Engineer: The target is a PepSY domain-containing protein from Photobacterium leiognathi: MLFTQHSFADPTDEAPEVIGIPTAVKILEKSGYYDFRKIKVVREYNEIAVDARNKEGHRVELEMDLYTGEVVQEQLD

The starting binder is an antibody Fv: VH: QVQLQESGPGLVKPSETLSLTCTVSGFSIRRNGWHWVRQAPGKGLEWLGVITSNGPTLYNTPFTSRLTISVDTSKNQFSLKLSSVTAADTAVYYCARSRGINIRHWGQGTLVTVSS VL: EIVLTQSPDFQSVTPKEKVTITCRASQSVSNDLHWYQQKPDQSPKLLIKHASTLKSGIPSRFSGSGSGTDFTLTINSLEAEDAATYYCQQDFDGLYTFGQGTKLEIK

This is the structural model for those sequences.
């Protein structure tokens, strides 16, 4: 396939790309999460499931949107 | 807090369909995984299947031909239908919620007896 | 299909003694293995997630170890309230599998 305006690079013509684990970690670290014990892509829920500590030092389980990286829920363990 | 409650008939005749509903409160059923797990009297836990908000329904292999799990988001409920039951399907049935990794919330369980 | 085999099936234990329960997976499940406690007439309760992470609120006498195929739940000083059946559970392959259970009784 020759290089053109390749539709796979046009976000309006293709399914959204999932964020990768490295990107998810960067987002979470920027928000103050640390001590990650688990980070798992759960395609069945379109989420990244995370076990970490929050800024307050509490162990939490959180859900990130697999496509936007938004933390959609945080719950104390 | 999240609460799950099973409901449905406690007695089902052989060859008929076992039907249960789980009512979820304290959390929207539109996210996470929603499971059915059963336990025959005196026996261990047996996972039946899971339904997720945006993914396929997954069933334990022995049940793929008889089991249907469905969700009604308007009622915040999910359901189990198990067809062609026998005495071997007598068990306590639990509904449960996972947050993508582990099962964290369990219903109280309801005994279903399959008997003539 | 991933099969989890626990050992022993049953154990009678004196209070304050150390208890070890094992779980062997038929193929690697990485650290996607979790431990549950179930007391008579109760729903299961999560104790340990991801092989070794103690769930908040669970007493520190409980611990878990292992990865891949061989996992261990340890109760370092058994209390009377720990009499229960214990299950391992894996979710590595998107399916959920439980071990057959280990029943602990107090002498």
């Amino acid at each position: 396939m020759l290089f053109t305006q390749h539709s796979f690079a046009d976000p309006t013509d293709e399914a959204p790309e999932v964020i990768g684990i490295p990107t998810a970690v960067k987002i979470l670290e920027k928000s103050g999460y640390y001590d990650f014990r688990k980070i798992k892509v759960v395609r069945e829920y379109n989420e990244i499931a995370v076990d970490a500590r929050n800024k307050e030092g509490h162990r939490v389980e959180l859900e990130m949107d697999l496509y936007t990286g938004e933390v959609v829920q945080e719950q104390l363990d | 807090q999240v609460q799950l409650q099973e409901s449905g008939p406690g007695l089902v005749k052989p060859s008929e369909t076992l039907s249960l509903t789980c009512t979820v409160s304290g959390f929207s059923i539109r996210r996470n995984g929603w499971h059915w797990v059963r336990q025959a009297p005196g026996k261990g836990l047996e996972w039946l299947g899971v339904i997720t908000s945006n993914g396929p329904t997954l069933y334990n292999t022995p049940f793929t031909s008889r089991l249907t799990i469905s969700v009604d988001t308007s009622k915040n409920q999910f359901s189990l239908k198990l067809s062609s039951v026998t005495a071997a399907d007598t068990a306590v049935y639990y509904c449960a919620r996972s947050r993508g990794i582990n099962i964290r919330h369990w219903g109280q369980g309801t005994l279903v007896t399959v008997s003539s | 299909e991933i099969v989890l085999t626990q050992s022993p099936d049953f154990q009678s234990v004196t209070p304050k003694e150390k208890v070890t329960i094992t779980c062997r997976a038929s193929q690697s499940v990485s650290n996607d293995l979790h431990w549950y406690q179930q007391k008579p007439d109760q729903s299961p309760k999560l104790l340990i997630k991801h092989a070794s992470t103690l769930k908040s609120g669970i007493p520190s006498r409980f611990s878990g170890s292992g990865s891949g195929t061989d996992f261990t739940l340890t109760i370092n000083s058994l209390e009377a309230e720990d009499a229960a059946t214990y299950y391992c559970q894996q979710d590595f392959d998107g399916l959920y599998t439980f071990g057959q259970g280990t029943k602990l009784e107090i002498k």

Where do they meet?

Analyst: Mostly on the target's strands, which carry acidic E47, D51, E61 and E63 and basic K38 and K40. The site also includes helical E44 and Y45, and D77 in a loop. Antibody residues are always marked heavy or light, and unmarked ones are the target's. Numbering runs sequentially along each chain. However plausible they seem, all the structures and binding effects here are predictions, not measurements.

Engineer: What does heavy R104N + light S56L + light Y96L do?

Analyst: In the parent, meaning the best design so far, heavy R104 forms a salt bridge with E61 and a hydrogen bond to the L76 backbone. Light S56 hydrogen-bonds to D77, and light Y96 grazes Y45. The mutant is predicted to be harmful. It has no reliable pose, and although lost polar contacts are a likely cause, no single substitution can be blamed.

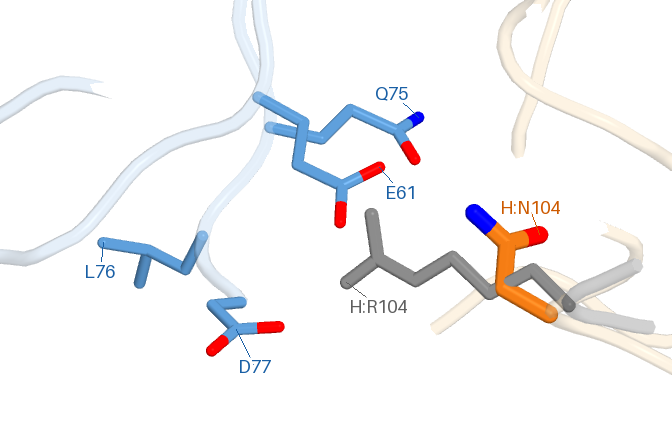
Heavy R104N is shown with target E61, Q75, L76 and D77, with the old side chain gray, the new one orange and target residues blue. Each close-up shows one of several predicted models, with close polar atoms joined by dashes; some don't hold up in repeat predictions, and the text doesn't count them.

Engineer: And heavy T52V + light K49V?

Analyst: Heavy T52 in CDR-H2 rests against Y45, while light K49, a framework residue, forms salt bridges with D51, E61 and D77. The result is a predicted loss, with the binding geometry uncertain. Taking a positive charge from that acidic cluster could explain it, though the threonine's hydroxyl disappears too.

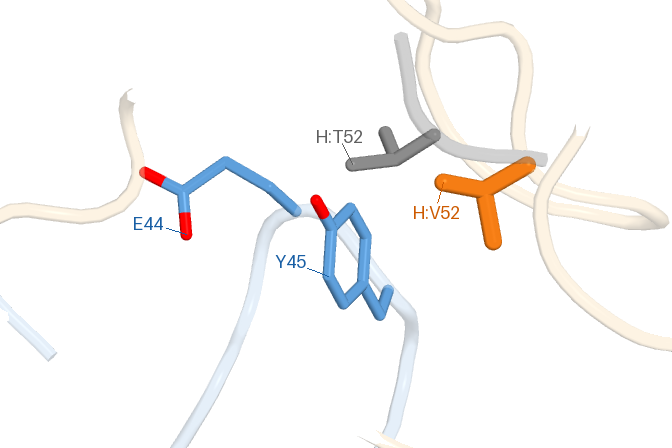
Heavy T52V is shown with target E44 and Y45.

Engineer: What about light D32G alone?

Analyst: This CDR-L1 aspartate pairs with K38 and K40. Glycine is predicted to be harmful. No dependable pose emerges, but glycine has no side chain to offer the lysines, which probably accounts for the loss.

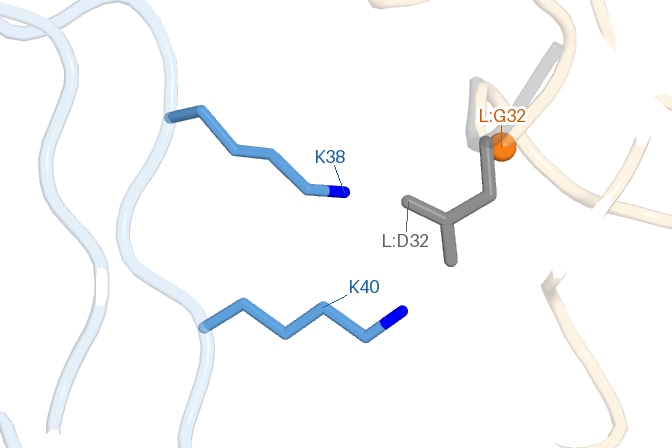
Light D32G is laid onto the parent's pose beside target K38 and K40.

Engineer: How does light D91S fare?

Analyst: Light D91 in CDR-L3 holds K40 through a salt bridge and a hydrogen bond from its own backbone. Serine brings a predicted loss, and its contacts are uncertain. It could in principle keep the backbone bond, so the missing charge is the likelier cause.

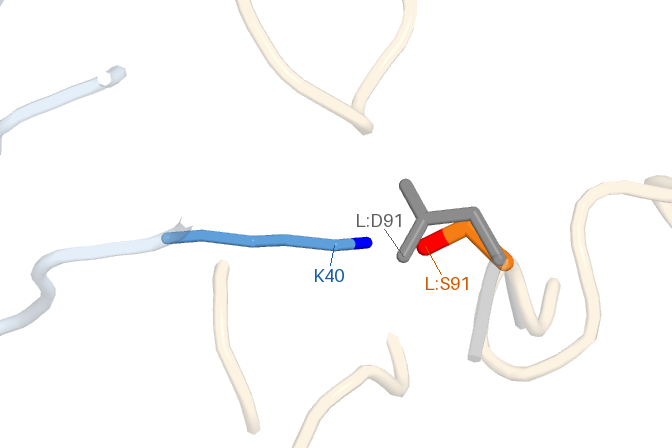
Light D91S is laid onto the parent's pose beside target K40.

Engineer: What happens with light D32F?

Analyst: An aromatic ring replaces the aspartate paired with K38 and K40. This is predicted to be harmful, and the antibody cannot be placed reliably. Since both tiny glycine and bulky phenylalanine lose, the position seems to need charge more than a particular volume.

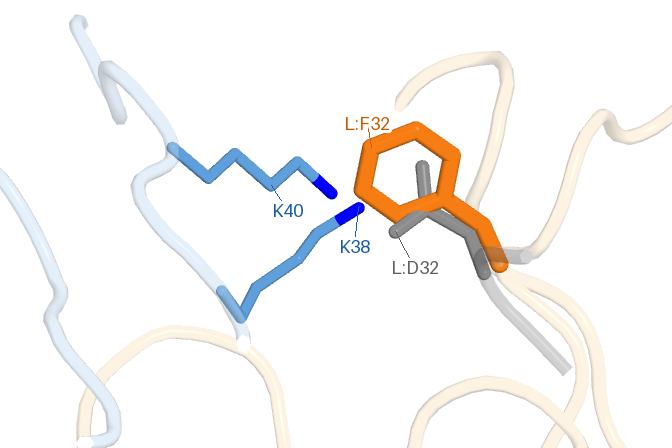
Light D32F is overlaid on the parent's pose with target K38 and K40.

Engineer: And heavy R104K + light D91A?

Analyst: Heavy R104 in CDR-H3 engages E61, L76 and D77, and light D91 engages K40. The pair gives a predicted loss, without a trustworthy pose. Removing the acid may suffice, as with light D91S, so whether lysine can stand in for arginine stays open.

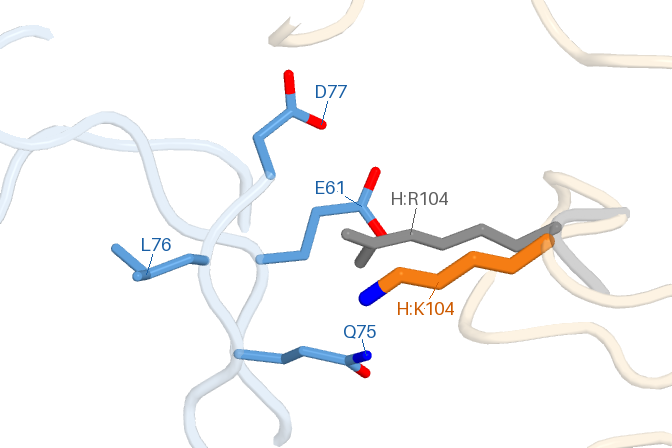
Heavy R104K is overlaid on the parent's pose with target E61, Q75, L76 and D77.

Engineer: What does heavy I101D do?

Analyst: This CDR-H3 isoleucine lies against K38 and A49. Aspartate gives a large predicted gain, and the mutant becomes the parent. The new acid sits near D51, a like-charge pairing that cannot itself explain the gain. However, heavy R99 now forms a salt bridge with D51, touches A49 and hydrogen-bonds to the V50 backbone. That rearrangement may outweigh the losses, which include the bond from heavy R99 to Q75 and the bridge from light D32 to K40.

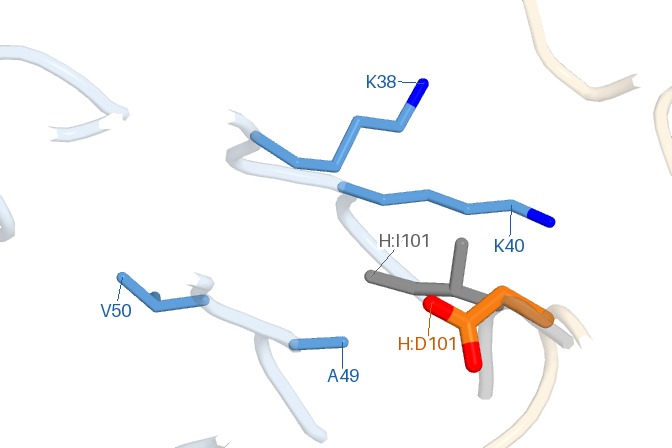
Heavy I101D is shown with target K38, K40, A49 and V50.

Engineer: On that parent, what about heavy N32H + light S56Y?

Analyst: Heavy N32 in CDR-H1 hydrogen-bonds to E63, and light S56 in CDR-L2 to D77. The mutant is predicted to be very harmful, and its pose is unresolved. Either ring might crowd a spot that held a small polar residue.

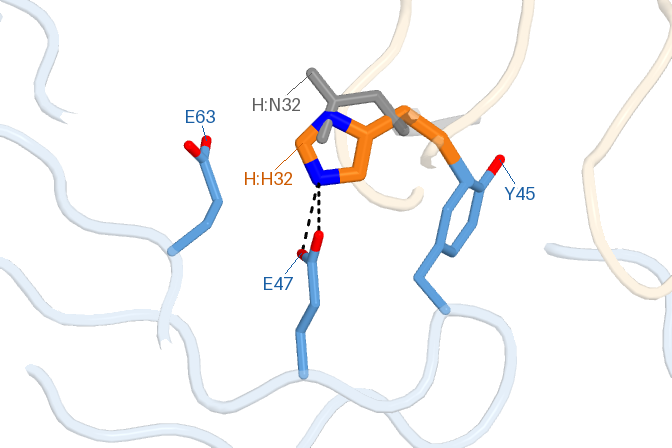
Heavy N32H is shown with target Y45, E47 and E63.

Engineer: And heavy T52R?

Analyst: The threonine sits against Y45. Arginine causes a large predicted loss, leaving no credible pose. Although acidic E44 is nearby, the long side chain probably fits poorly beside the tyrosine.

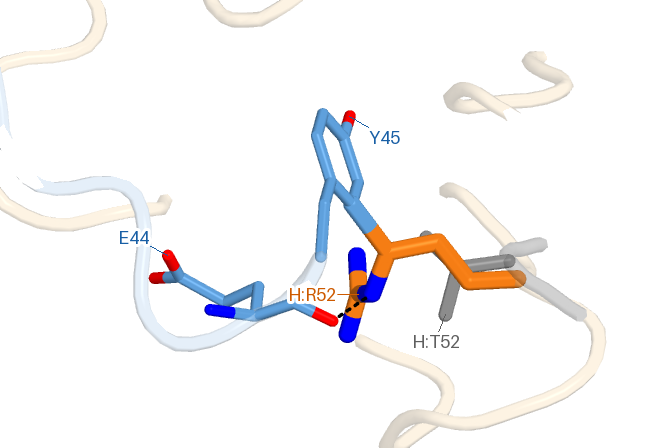
Heavy T52R is shown with target E44 and Y45.

Engineer: How about heavy G55H + light S56Y?

Analyst: Heavy G55 in CDR-H2 only brushes E44, while light S56 bonds to D77 through both backbone and side chain. A large loss is predicted. Yet the histidine adds hydrogen bonds to N46 and the backbones of R43 and E44. The tyrosine keeps the backbone bond to D77 but lacks the side-chain one. That missing bond, or strain from replacing glycine, may cost more than the new contacts return.

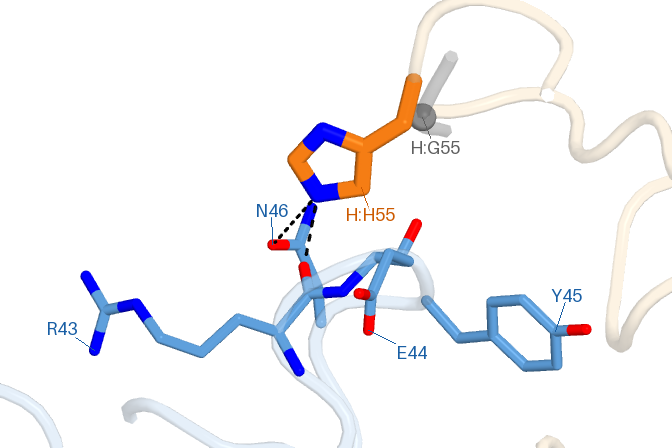
Heavy G55H is shown with target R43, E44, Y45 and N46.

Engineer: What comes of light D32Y + light S56K?

Analyst: In this parent, light D32 pairs with K38 and leans on K40, and light S56 still holds D77. The combination is predicted to be very harmful. Its contacts cannot be assigned, but the result fits the other losses on removing this aspartate, and the lysine may contribute.

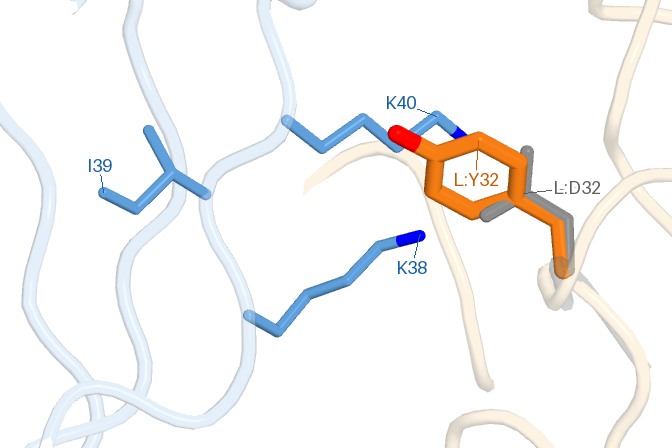
Light D32Y is laid onto the parent's pose with target K38, I39 and K40.

Engineer: And heavy G33L + heavy T52I + heavy P56F?

Analyst: All face the target's helical residues: heavy G33 skims Y45, heavy T52 rests on it, and heavy P56 lies against E44. The predicted loss is large, with no settled pose. Enlarging these neighbors together may overfill the space around Y45, though their separate effects are unknown.

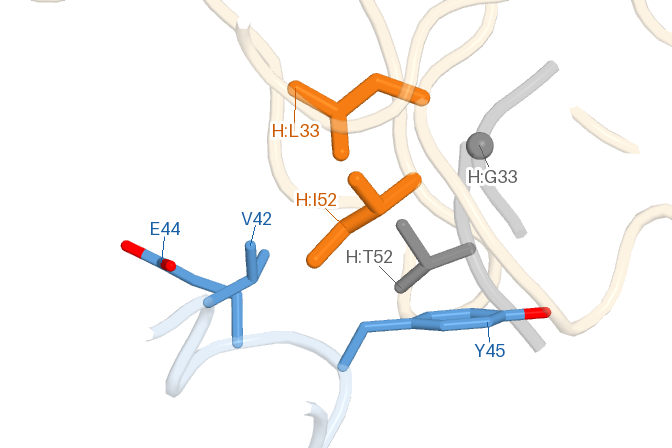
Heavy T52I and heavy G33L are shown with target V42, E44 and Y45.

Engineer: What about heavy F27W + heavy G33Y + heavy P56G?

Analyst: Heavy F27 in CDR-H1 touches Q73, heavy G33 is just within reach of Y45, and heavy P56 meets E44. This mutant is predicted to be very harmful, and its placement is uncertain. Like the previous one, it puts bulk at heavy position 33, a plausible but unisolated cause.

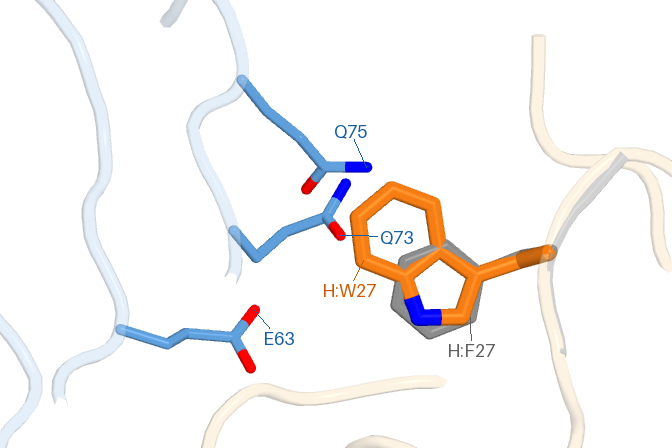
Heavy F27W is laid onto the parent's pose with target E63, Q73 and Q75.

Engineer: How does heavy N32G + light Y96F fare?

Analyst: The asparagine hydrogen-bonds to E63, and the tyrosine grazes Y45. The pair is predicted to be helpful and is carried into the new parent. The glycine only skims Y45, E47 and E63, and the phenylalanine still hardly reaches Y45. Elsewhere, heavy R31 gains a salt bridge with D65 and heavy S98 a hydrogen bond to Y45, while heavy R97 loses its bond to Q75. Glycine may let CDR-H1 settle better, but neither substitution can take sole credit.

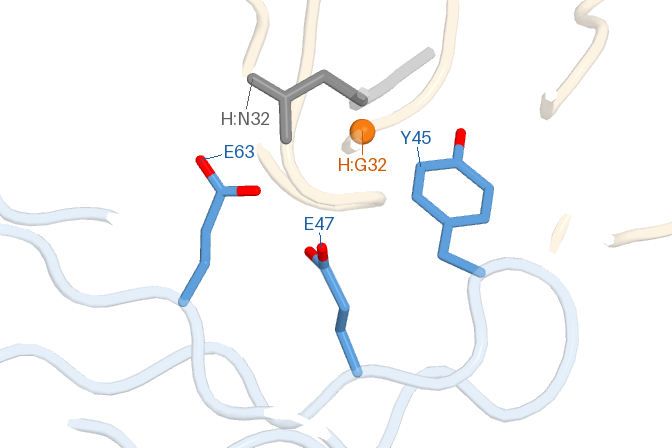
Heavy N32G is shown with target Y45, E47 and E63.

Engineer: And heavy P56V?

Analyst: The proline now makes only glancing contact with E44. Valine produces a large predicted loss. It touches E44 just as lightly, so local contacts do not explain the result. Heavy G100 loses its backbone hydrogen bond to K40, which suggests an effect beyond CDR-H2.

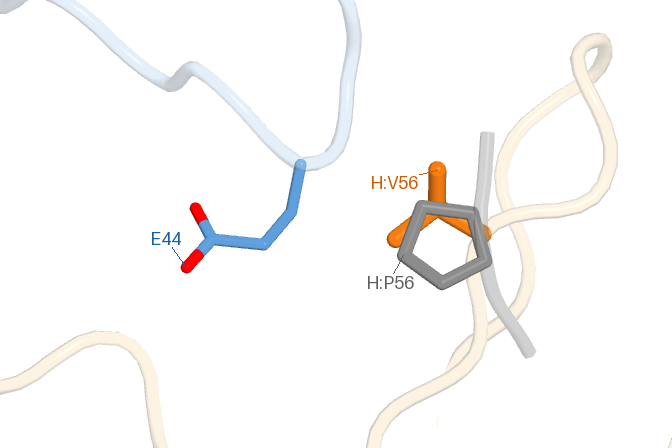
Heavy P56V is shown with target E44.

Engineer: What does heavy R31H + light D91N do?

Analyst: Heavy R31 forms salt bridges with E47 and D65 and rests on V72, while light D91 holds K40. The mutant is predicted to be harmful. The pose shifts, with histidine hydrogen-bonding to D65 and touching N46 and V72, and asparagine finding no stable partner. Losing salt bridges on both chains is the likely cost.

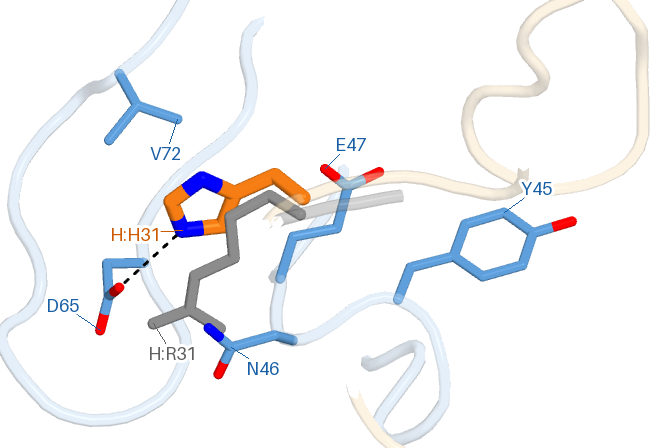
Heavy R31H is shown with target Y45, N46, E47, D65 and V72, with the parent laid onto the new pose.

Engineer: And heavy P56F + light T53I + light F96Y?

Analyst: The old contacts are all faint: heavy P56 with E44, light T53 in CDR-L2 with R59, and light F96 with Y45. This is a predicted gain, and the mutant becomes the parent. Heavy F56 lies against E44 and Y45, light I53 meets R37, and the restored light Y96 remains peripheral. Light H50 also gains a hydrogen bond to D51, while heavy S98 loses its bond to Y45. Added packing probably helps, though the contributions cannot be separated. The earlier loss involving heavy P56F may therefore reflect its companion substitutions or its different parent.

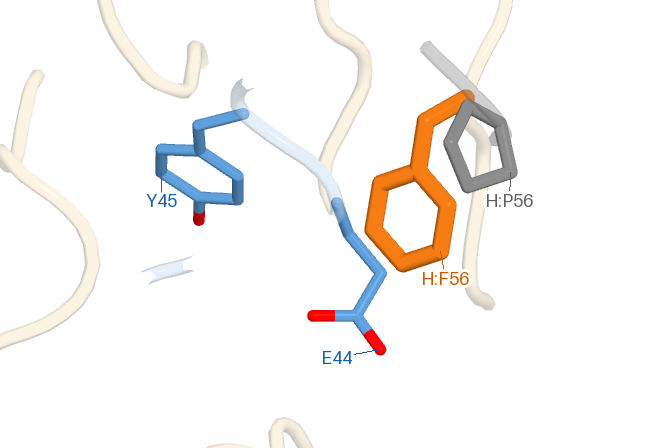
Heavy P56F is shown with target E44 and Y45.

Engineer: Which design is best overall?

Analyst: That one, with a large predicted gain over the start. It carries heavy N32G + heavy P56F + heavy I101D + light T53I, and its interface is modelled with confidence: VH: QVQLQESGPGLVKPSETLSLTCTVSGFSIRRGGWHWVRQAPGKGLEWLGVITSNGFTLYNTPFTSRLTISVDTSKNQFSLKLSSVTAADTAVYYCARSRGDNIRHWGQGTLVTVSS VL: EIVLTQSPDFQSVTPKEKVTITCRASQSVSNDLHWYQQKPDQSPKLLIKHASILKSGIPSRFSGSGSGTDFTLTINSLEAEDAATYYCQQDFDGLYTFGQGTKLEIK

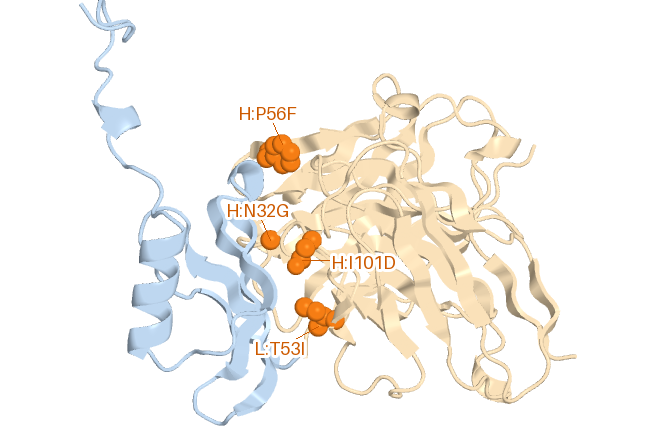
The whole final complex is shown with the target pale blue, the binder pale orange and side chains that differ from the start as orange spheres.

Engineer: So what does this target want from a binder?

Analyst: The predictions favor matching charge patch by patch. Acidic light D32 and light D91 meet K38 and K40, and single substitutions support keeping both. Basic residues cover the target's acids: heavy R31 at E47 and D65, heavy R97 at E63, heavy R99 at D51, heavy R104 at E61, and light K49 among D51, E61 and D77. Aspartate is strongly favored over isoleucine at heavy 101, perhaps because it helps position heavy R99.

On evidence from combined substitutions only, the predictions also favor glycine at heavy 32, phenylalanine at heavy 56 against E44 and Y45, isoleucine at light 53 against R37, and a small hydrogen-bonding serine at light 56 beside D77. They argue against neutralizing the light chain's aspartates, against arginine at heavy 52 or valine at heavy 56 and, less certainly, against bulk at heavy 33 or heavy 55.